Tuning a nanobody against an HTH HARE-type domain

The starting design was a 112-residue nanobody set against an HTH HARE-type domain-containing protein from Mycoplasmopsis. All structures and effects on binding described here were predicted by a model, not measured in a laboratory.

Target sequence: MKESGGCMKTMLSIALEYISEKSKDGKNIKFNDIFKEIKANLNDKWVAEAENKNLDFKDLETNKKGELYRLLTVDSRFVHKGNNEWTIRNGFEINK

Starting nanobody: EVQLVESGGGLVQAGGSLRLSCVASGIIIINHVLAWYRQPPGNERDWVATIFGDNIRYADSVKGRFTVSRDNAKNTLYLQMNSLEPEDTATYYCWDVLYDIWGQGTLVTVSS

Modelled complex:
Amino acid sequence: MKESGGCMKTMLSIALEYISEKSKDGKNIKFNDIFKEIKANLNDKWVAEAENKNLDFKDLETNKKGELYRLLTVDSRFVHKGNNEWTIRNGFEINK
Amino acid sequence: EVQLVESGGGLVQAGGSLRLSCVASGIIIINHVLAWYRQPPGNERDWVATIFGDNIRYADSVKGRFTVSRDNAKNTLYLQMNSLEPEDTATYYCWDVLYDIWGQGTLVTVSS
Repeated sequence: MKESGGCMKTMLSIALEYISEKSKDGKNIKFNDIFKEIKANLNDKWVAEAENKNLDFKDLETNKKGELYRLLTVDSRFVHKGNNEWTIRNGFEINK
Repeated sequence: EVQLVESGGGLVQAGGSLRLSCVASGIIIINHVLAWYRQPPGNERDWVATIFGDNIRYADSVKGRFTVSRDNAKNTLYLQMNSLEPEDTATYYCWDVLYDIWGQGTLVTVSS
């Protein structure tokens, strides 16, 4: 893993990168596709978290989906296009 | 298996009230993002309200007239609809936003 520029992957950073890449051709991105990408990156951490907290993994996964939904709704870089489909605000990549 | 079942629809006079129910099974609703949508005849589904934890958001067209609540013991989401007008006529759907699961809908008809 590259370790430059605050390199720890977070749900927010994965979502920003994924949606930015996948929306380049004007497509809106389904919530569950975003979540699948995040899960692919963080699942080992979530398994460990569930074990440490004595949580059922499905309950923890639901909480992580809720976390993603909250992040998408409060962060102004994400734009909701209806039916839980998302894109990036037009100027985001220009203003990095 | 996750199921959402709406009920409580019917015919009501303008100015009247109805309470819709959405009974969930296979999930614990307090942990989910749930929404009410409605589909007027011949139109697309329109967002009505969303509940997530203690946060409830409403479409401008229903603010002050509609109230969302839930009964966690019954695993049921409610939509209290007051001051109904003919333009509220629609099939009303419950939606689990996180898992993209819809109920079958319940028809509300508001007559003048």

Numbering runs sequentially along each chain rather than following an antibody scheme. The binder sat mainly on its CDR3 loop. Its L98 nestled among target F31, K65, G66 and Y69, its Y99 hydrogen-bonded to target T62, and its W95 and V97 lay against the target loop containing N84. From CDR1, H32 and V33 touched target T62 and Y69 respectively, while F52 in CDR2 covered target G66, Y69 and R70.

For the variant with binder changes N55R and V97L, binding was expected to be on par with the starting design's. In a shifted pose, R55 in CDR2 hydrogen-bonded to the backbone of target T73, while L97 traded target N84 for F31. Gains and losses may have cancelled, and the start remained the working design.

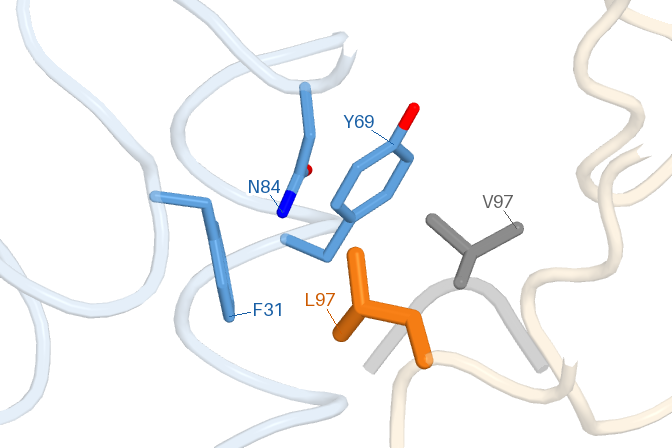
V97L beside target F31, Y69 and N84, with the old side chain gray, the new one orange and target residues blue. Here and below, any dashes link polar atoms that lie close in one sampled model; the description keeps to bonds found in a majority of the models.

When the binder took on W95T and V97L, its predicted engagement was enhanced. The small threonine gave up tryptophan's contacts with target N83 and N84, while L97 kept the backbone hydrogen bond to N84. The sparser contacts do not explain the gain. Both changes entered the working design.

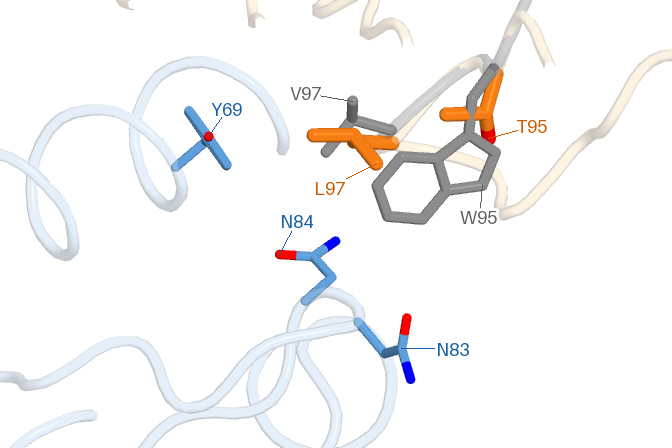
W95T and V97L with target Y69, N83 and N84.

Carrying R57I and Y99F, the binder was predicted to attach far less firmly and could not be placed reliably. Phenylalanine lacks the hydroxyl that likely linked Y99 to target T62. Binder R57 had no steady partner, but its replacement may also have mattered.

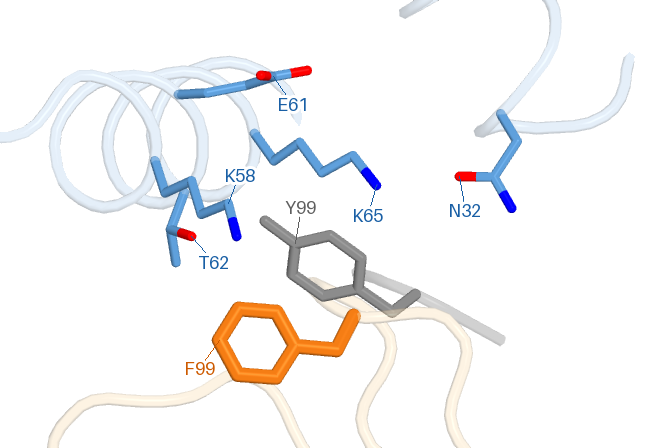
Y99F near target E61, T62 and K65.

The modelled complex bearing T50I and F52L was far looser than the working design's. I50 leaned more fully on target Y69, and L52 touched target Y69 and R70 but left G66. Losing the flat ring or adding bulk nearby could have spoiled CDR2's fit against this helix.

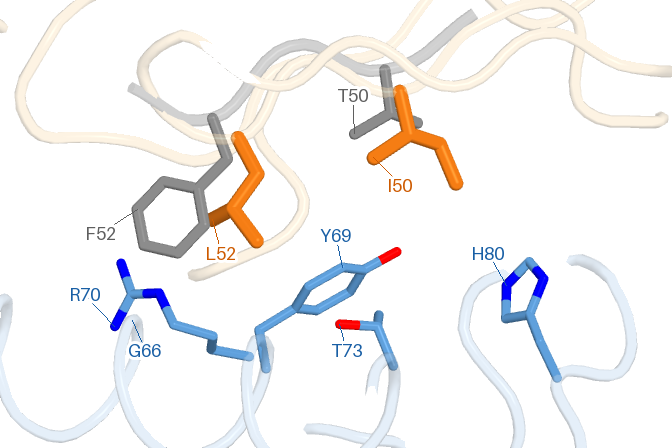
T50I and F52L with target G66, Y69 and R70.

For the L98Y and Y99R variant, expected binding was far weaker. No dependable pose emerged. Binder L98 had fitted against target F31, K65 and G66, where tyrosine may be too large, and arginine put a positive charge where Y99 had touched target K65.

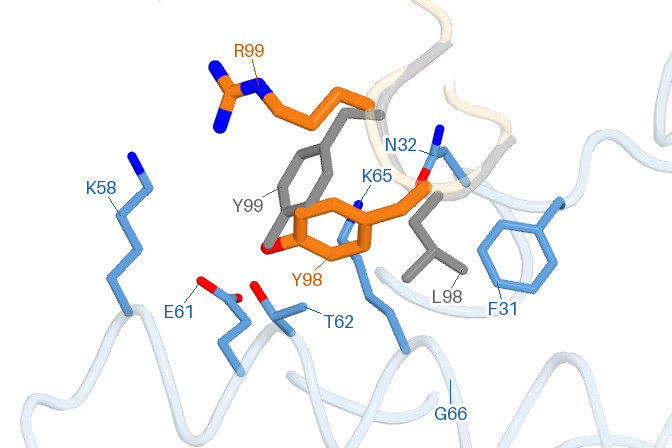
L98Y and Y99R laid onto the earlier design's pose, near target F31, T62, K65 and G66.

With D100E alone, predicted engagement was impaired. Aspartate had only grazed target N32, and the longer glutamate rested against it without forming a salt bridge. Bringing a charge into the interface unpaired may have been costly.

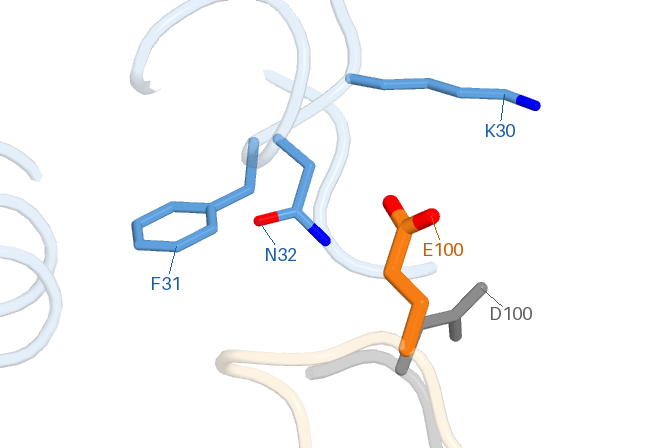
D100E beside target K30, F31 and N32.

Carrying L98R, the binder was expected to attach far less firmly. Its placement became uncertain, suggesting that the patch formed by target F31, K65 and G66 suited a compact hydrophobic side chain much better than a long, positive one.

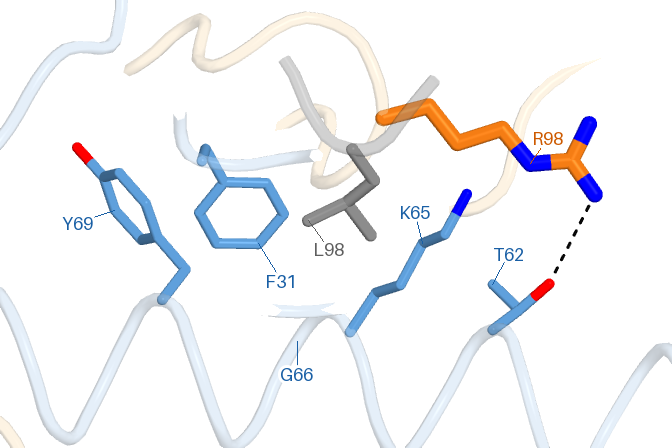
L98R among target F31, K65, G66 and Y69.

The complex bearing F52H was predicted to be about as tight as the working design's. Histidine stayed against target G66 but lost Y69, so a smaller, more polar ring apparently sufficed in this pose. The working design kept phenylalanine.

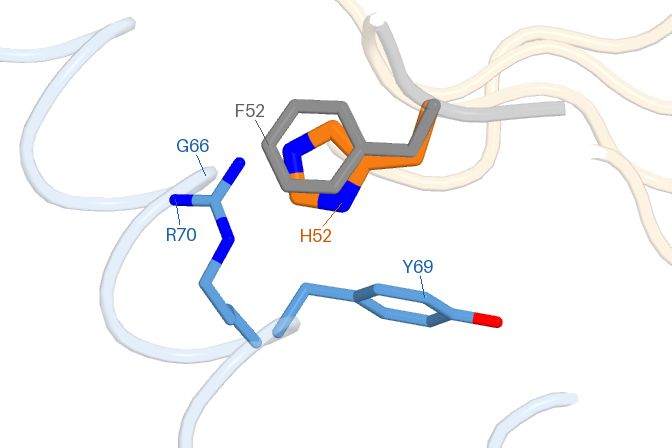
F52H with target G66, Y69 and R70.

For T50K with F52Y, computed binding was far weaker, and the binder found no clear seat. T50 had only brushed target Y69, and a lysine there may have been crowded or repelled by target R70. The tyrosine's share could not be separated.

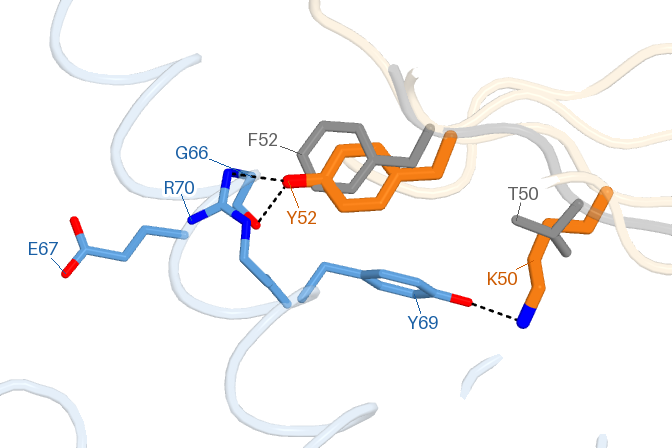
T50K and F52Y near target G66, E67, Y69 and R70.

When the binder took on R57K and L98Y, its modelled engagement was severely impaired, leaving no trustworthy pose. R57K preserved the charge at a position without steady contacts, so suspicion fell on replacing the leucine beside target G66, though L98Y was not tested alone.

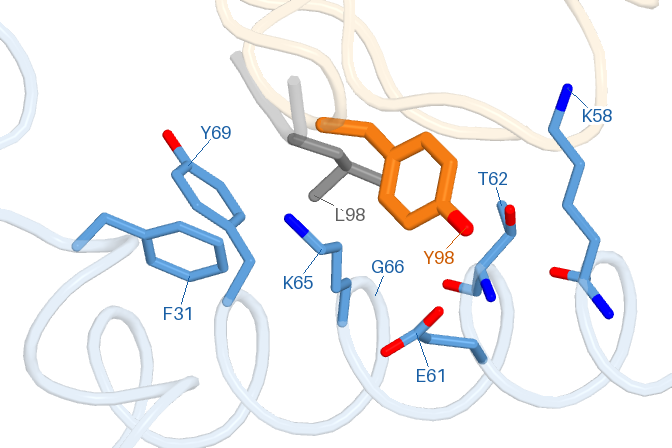
L98Y laid onto the earlier design's pose, near target F31, K65, G66 and Y69.

Carrying R57D and D100E, the binder was predicted to attach more firmly. D57 hydrogen-bonded to H80 on a target strand, while E100 formed a salt bridge with target K65 and a hydrogen bond with target N32. The pose shifted, bringing binder framework residue Y37 to target N83 and binder W47 to target H80 and G82. In exchange, binder H32 left target T62, F52 left target G66, and L97 lost its backbone bond to target N84.

Since D100E alone had hurt, adding R57D made the difference, perhaps by favoring a pose in which the glutamate could pair its charge. Both changes joined the working design.

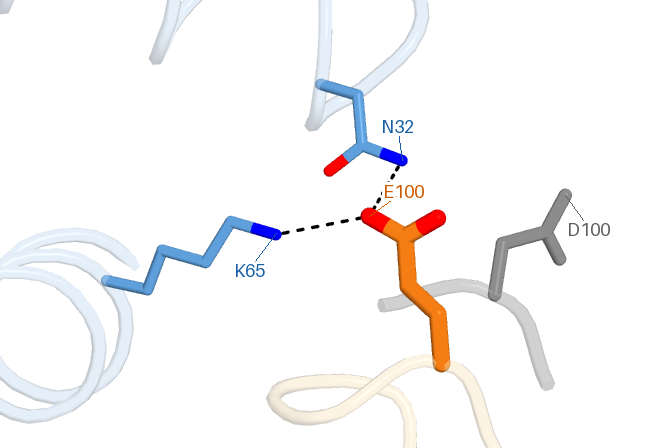
D100E with target N32 and K65.

The modelled complex bearing L97K and E100Y was far looser than this new working design's, and its arrangement was unclear. Tyrosine could not keep the salt bridge to target K65, and lysine placed a charge where leucine had rested on target N84. Either could have been responsible.

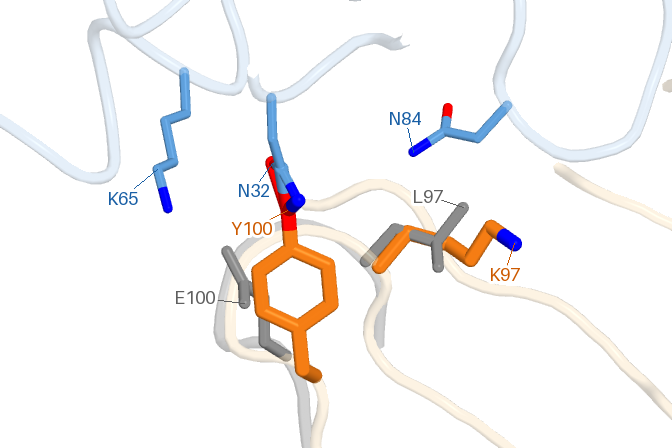
L97K and E100Y near target N32, K65 and N84.

For the Y99K variant, binding was expected to be stronger. By this stage, Y99 touched target T62 without hydrogen-bonding to it. Lysine kept that contact and added a salt bridge to target D59, the likely source of the gain. The change was carried forward.

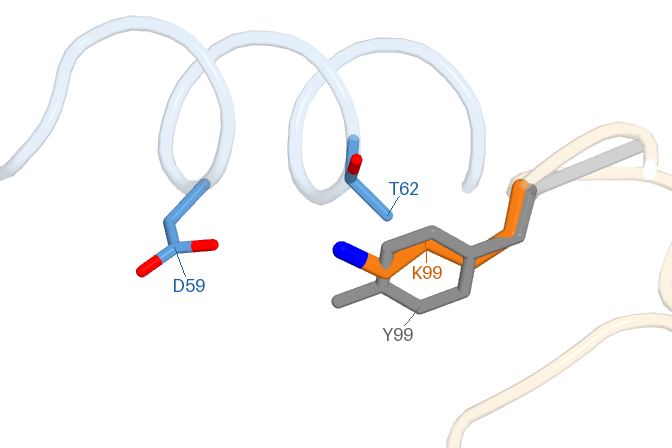
Y99K with target D59 and T62.

When the binder took on F52Y and K99R, predicted engagement was impaired. Y52 met target Y69 and R70 just as phenylalanine had, while R99 stayed on target T62 but lost the bridge to D59. Arginine's broader tip may have fitted poorly, though the new hydroxyl on Y52 could also have contributed.

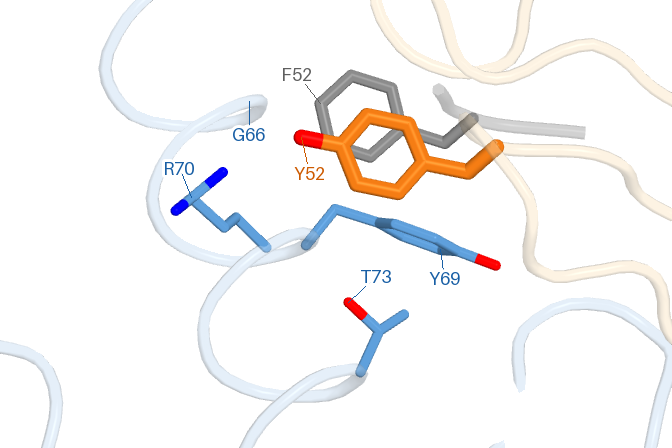
F52Y beside target G66, Y69, R70 and T73.

Carrying L97A, the binder was expected to attach far less firmly. Leucine's only steady partner had been target N84, yet trimming it to a methyl group left the pose unresolved. Its bulk may have supported the shape of CDR3 as well as that contact.

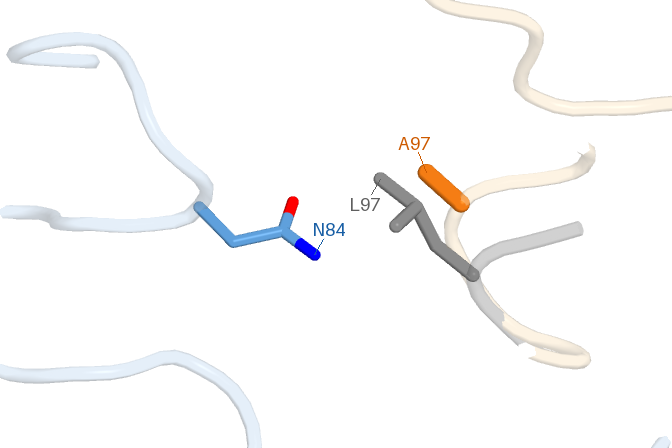
L97A next to target N84.

The complex bearing L98T was predicted to be far looser, with no reliable placement. Leucine had lain along target T62, K65 and G66. Glycine leaves a hollow on a helix surface, and the shorter, polar threonine probably could not fill it.

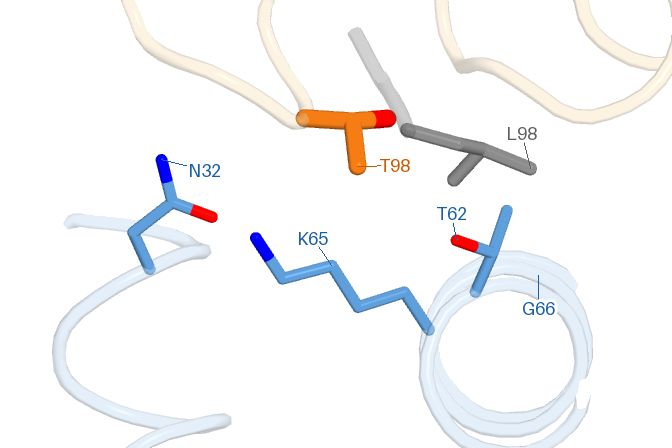
L98T with target N32, T62, K65 and G66.

For F52W with L98G, computed binding was far weaker and the pose uncertain. Glycine removed the side chain that had lain in that hollow, while tryptophan enlarged the ring facing target Y69 and R70. The earlier changes to binder L98 suggested that its loss could have been enough.

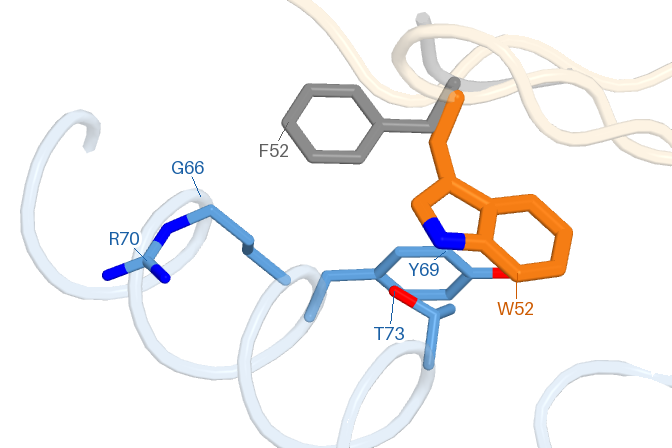
F52W laid onto the earlier design's pose, near target G66, Y69, R70 and T73.

With F52N and L97M, predicted engagement was severely impaired, and no convincing pose formed. Asparagine removed the aromatic face from target Y69 and R70, and methionine replaced the branched leucine at target N84 with a more flexible chain. The damage could not be assigned to either alone.

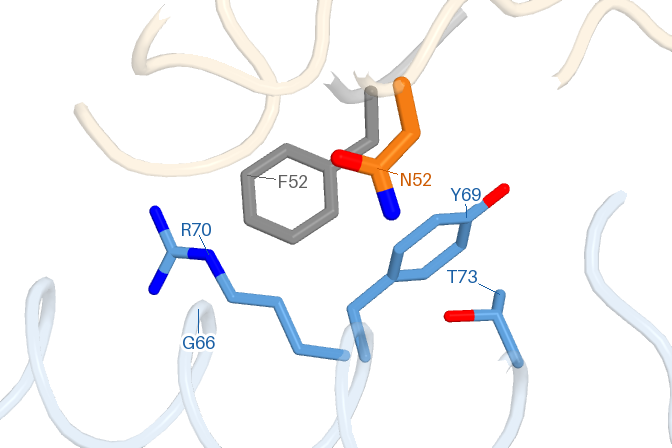
F52N with target G66, Y69, R70 and T73.

The best design overall was the one reached with Y99K, which also carried R57D, W95T, V97L and D100E. It was predicted to bind far better than the start, and its interface was modelled with confidence.

Final nanobody: EVQLVESGGGLVQAGGSLRLSCVASGIIIINHVLAWYRQPPGNERDWVATIFGDNIDYADSVKGRFTVSRDNAKNTLYLQMNSLEPEDTATYYCTDLLKEIWGQGTLVTVSS

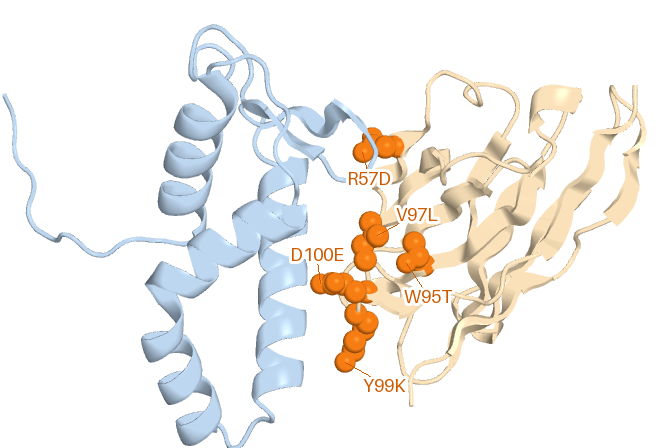
The whole final complex, with the target pale blue, the binder pale orange and side chains that differ from the start as orange spheres.

Against this target, the predictions favored a hydrophobic center with well-paired polar groups around it. At the center, the binder did best with leucine at 98 against target T62, K65 and G66, leucine at 97 against target N84, and phenylalanine at 52 over target Y69 and R70, although histidine served about as well in an earlier pose. Around these, the preferred binder residues were lysine at 99 for target D59, aspartate at 57 for target H80, and glutamate at 100 for target K65. Binder Y37 and W47 extended the interface across target H80, G82 and N83, and binder position 95 did not need a large ring.

The predictions argued against shrinking binder L97 to alanine, making L98 polar or charged, and introducing E100 without D57. Variants that removed the ring at binder position 52 or enlarged it also fared poorly, though always alongside another change. Above all, they favored keeping L98, since every variant that replaced it was predicted to bind far more weakly.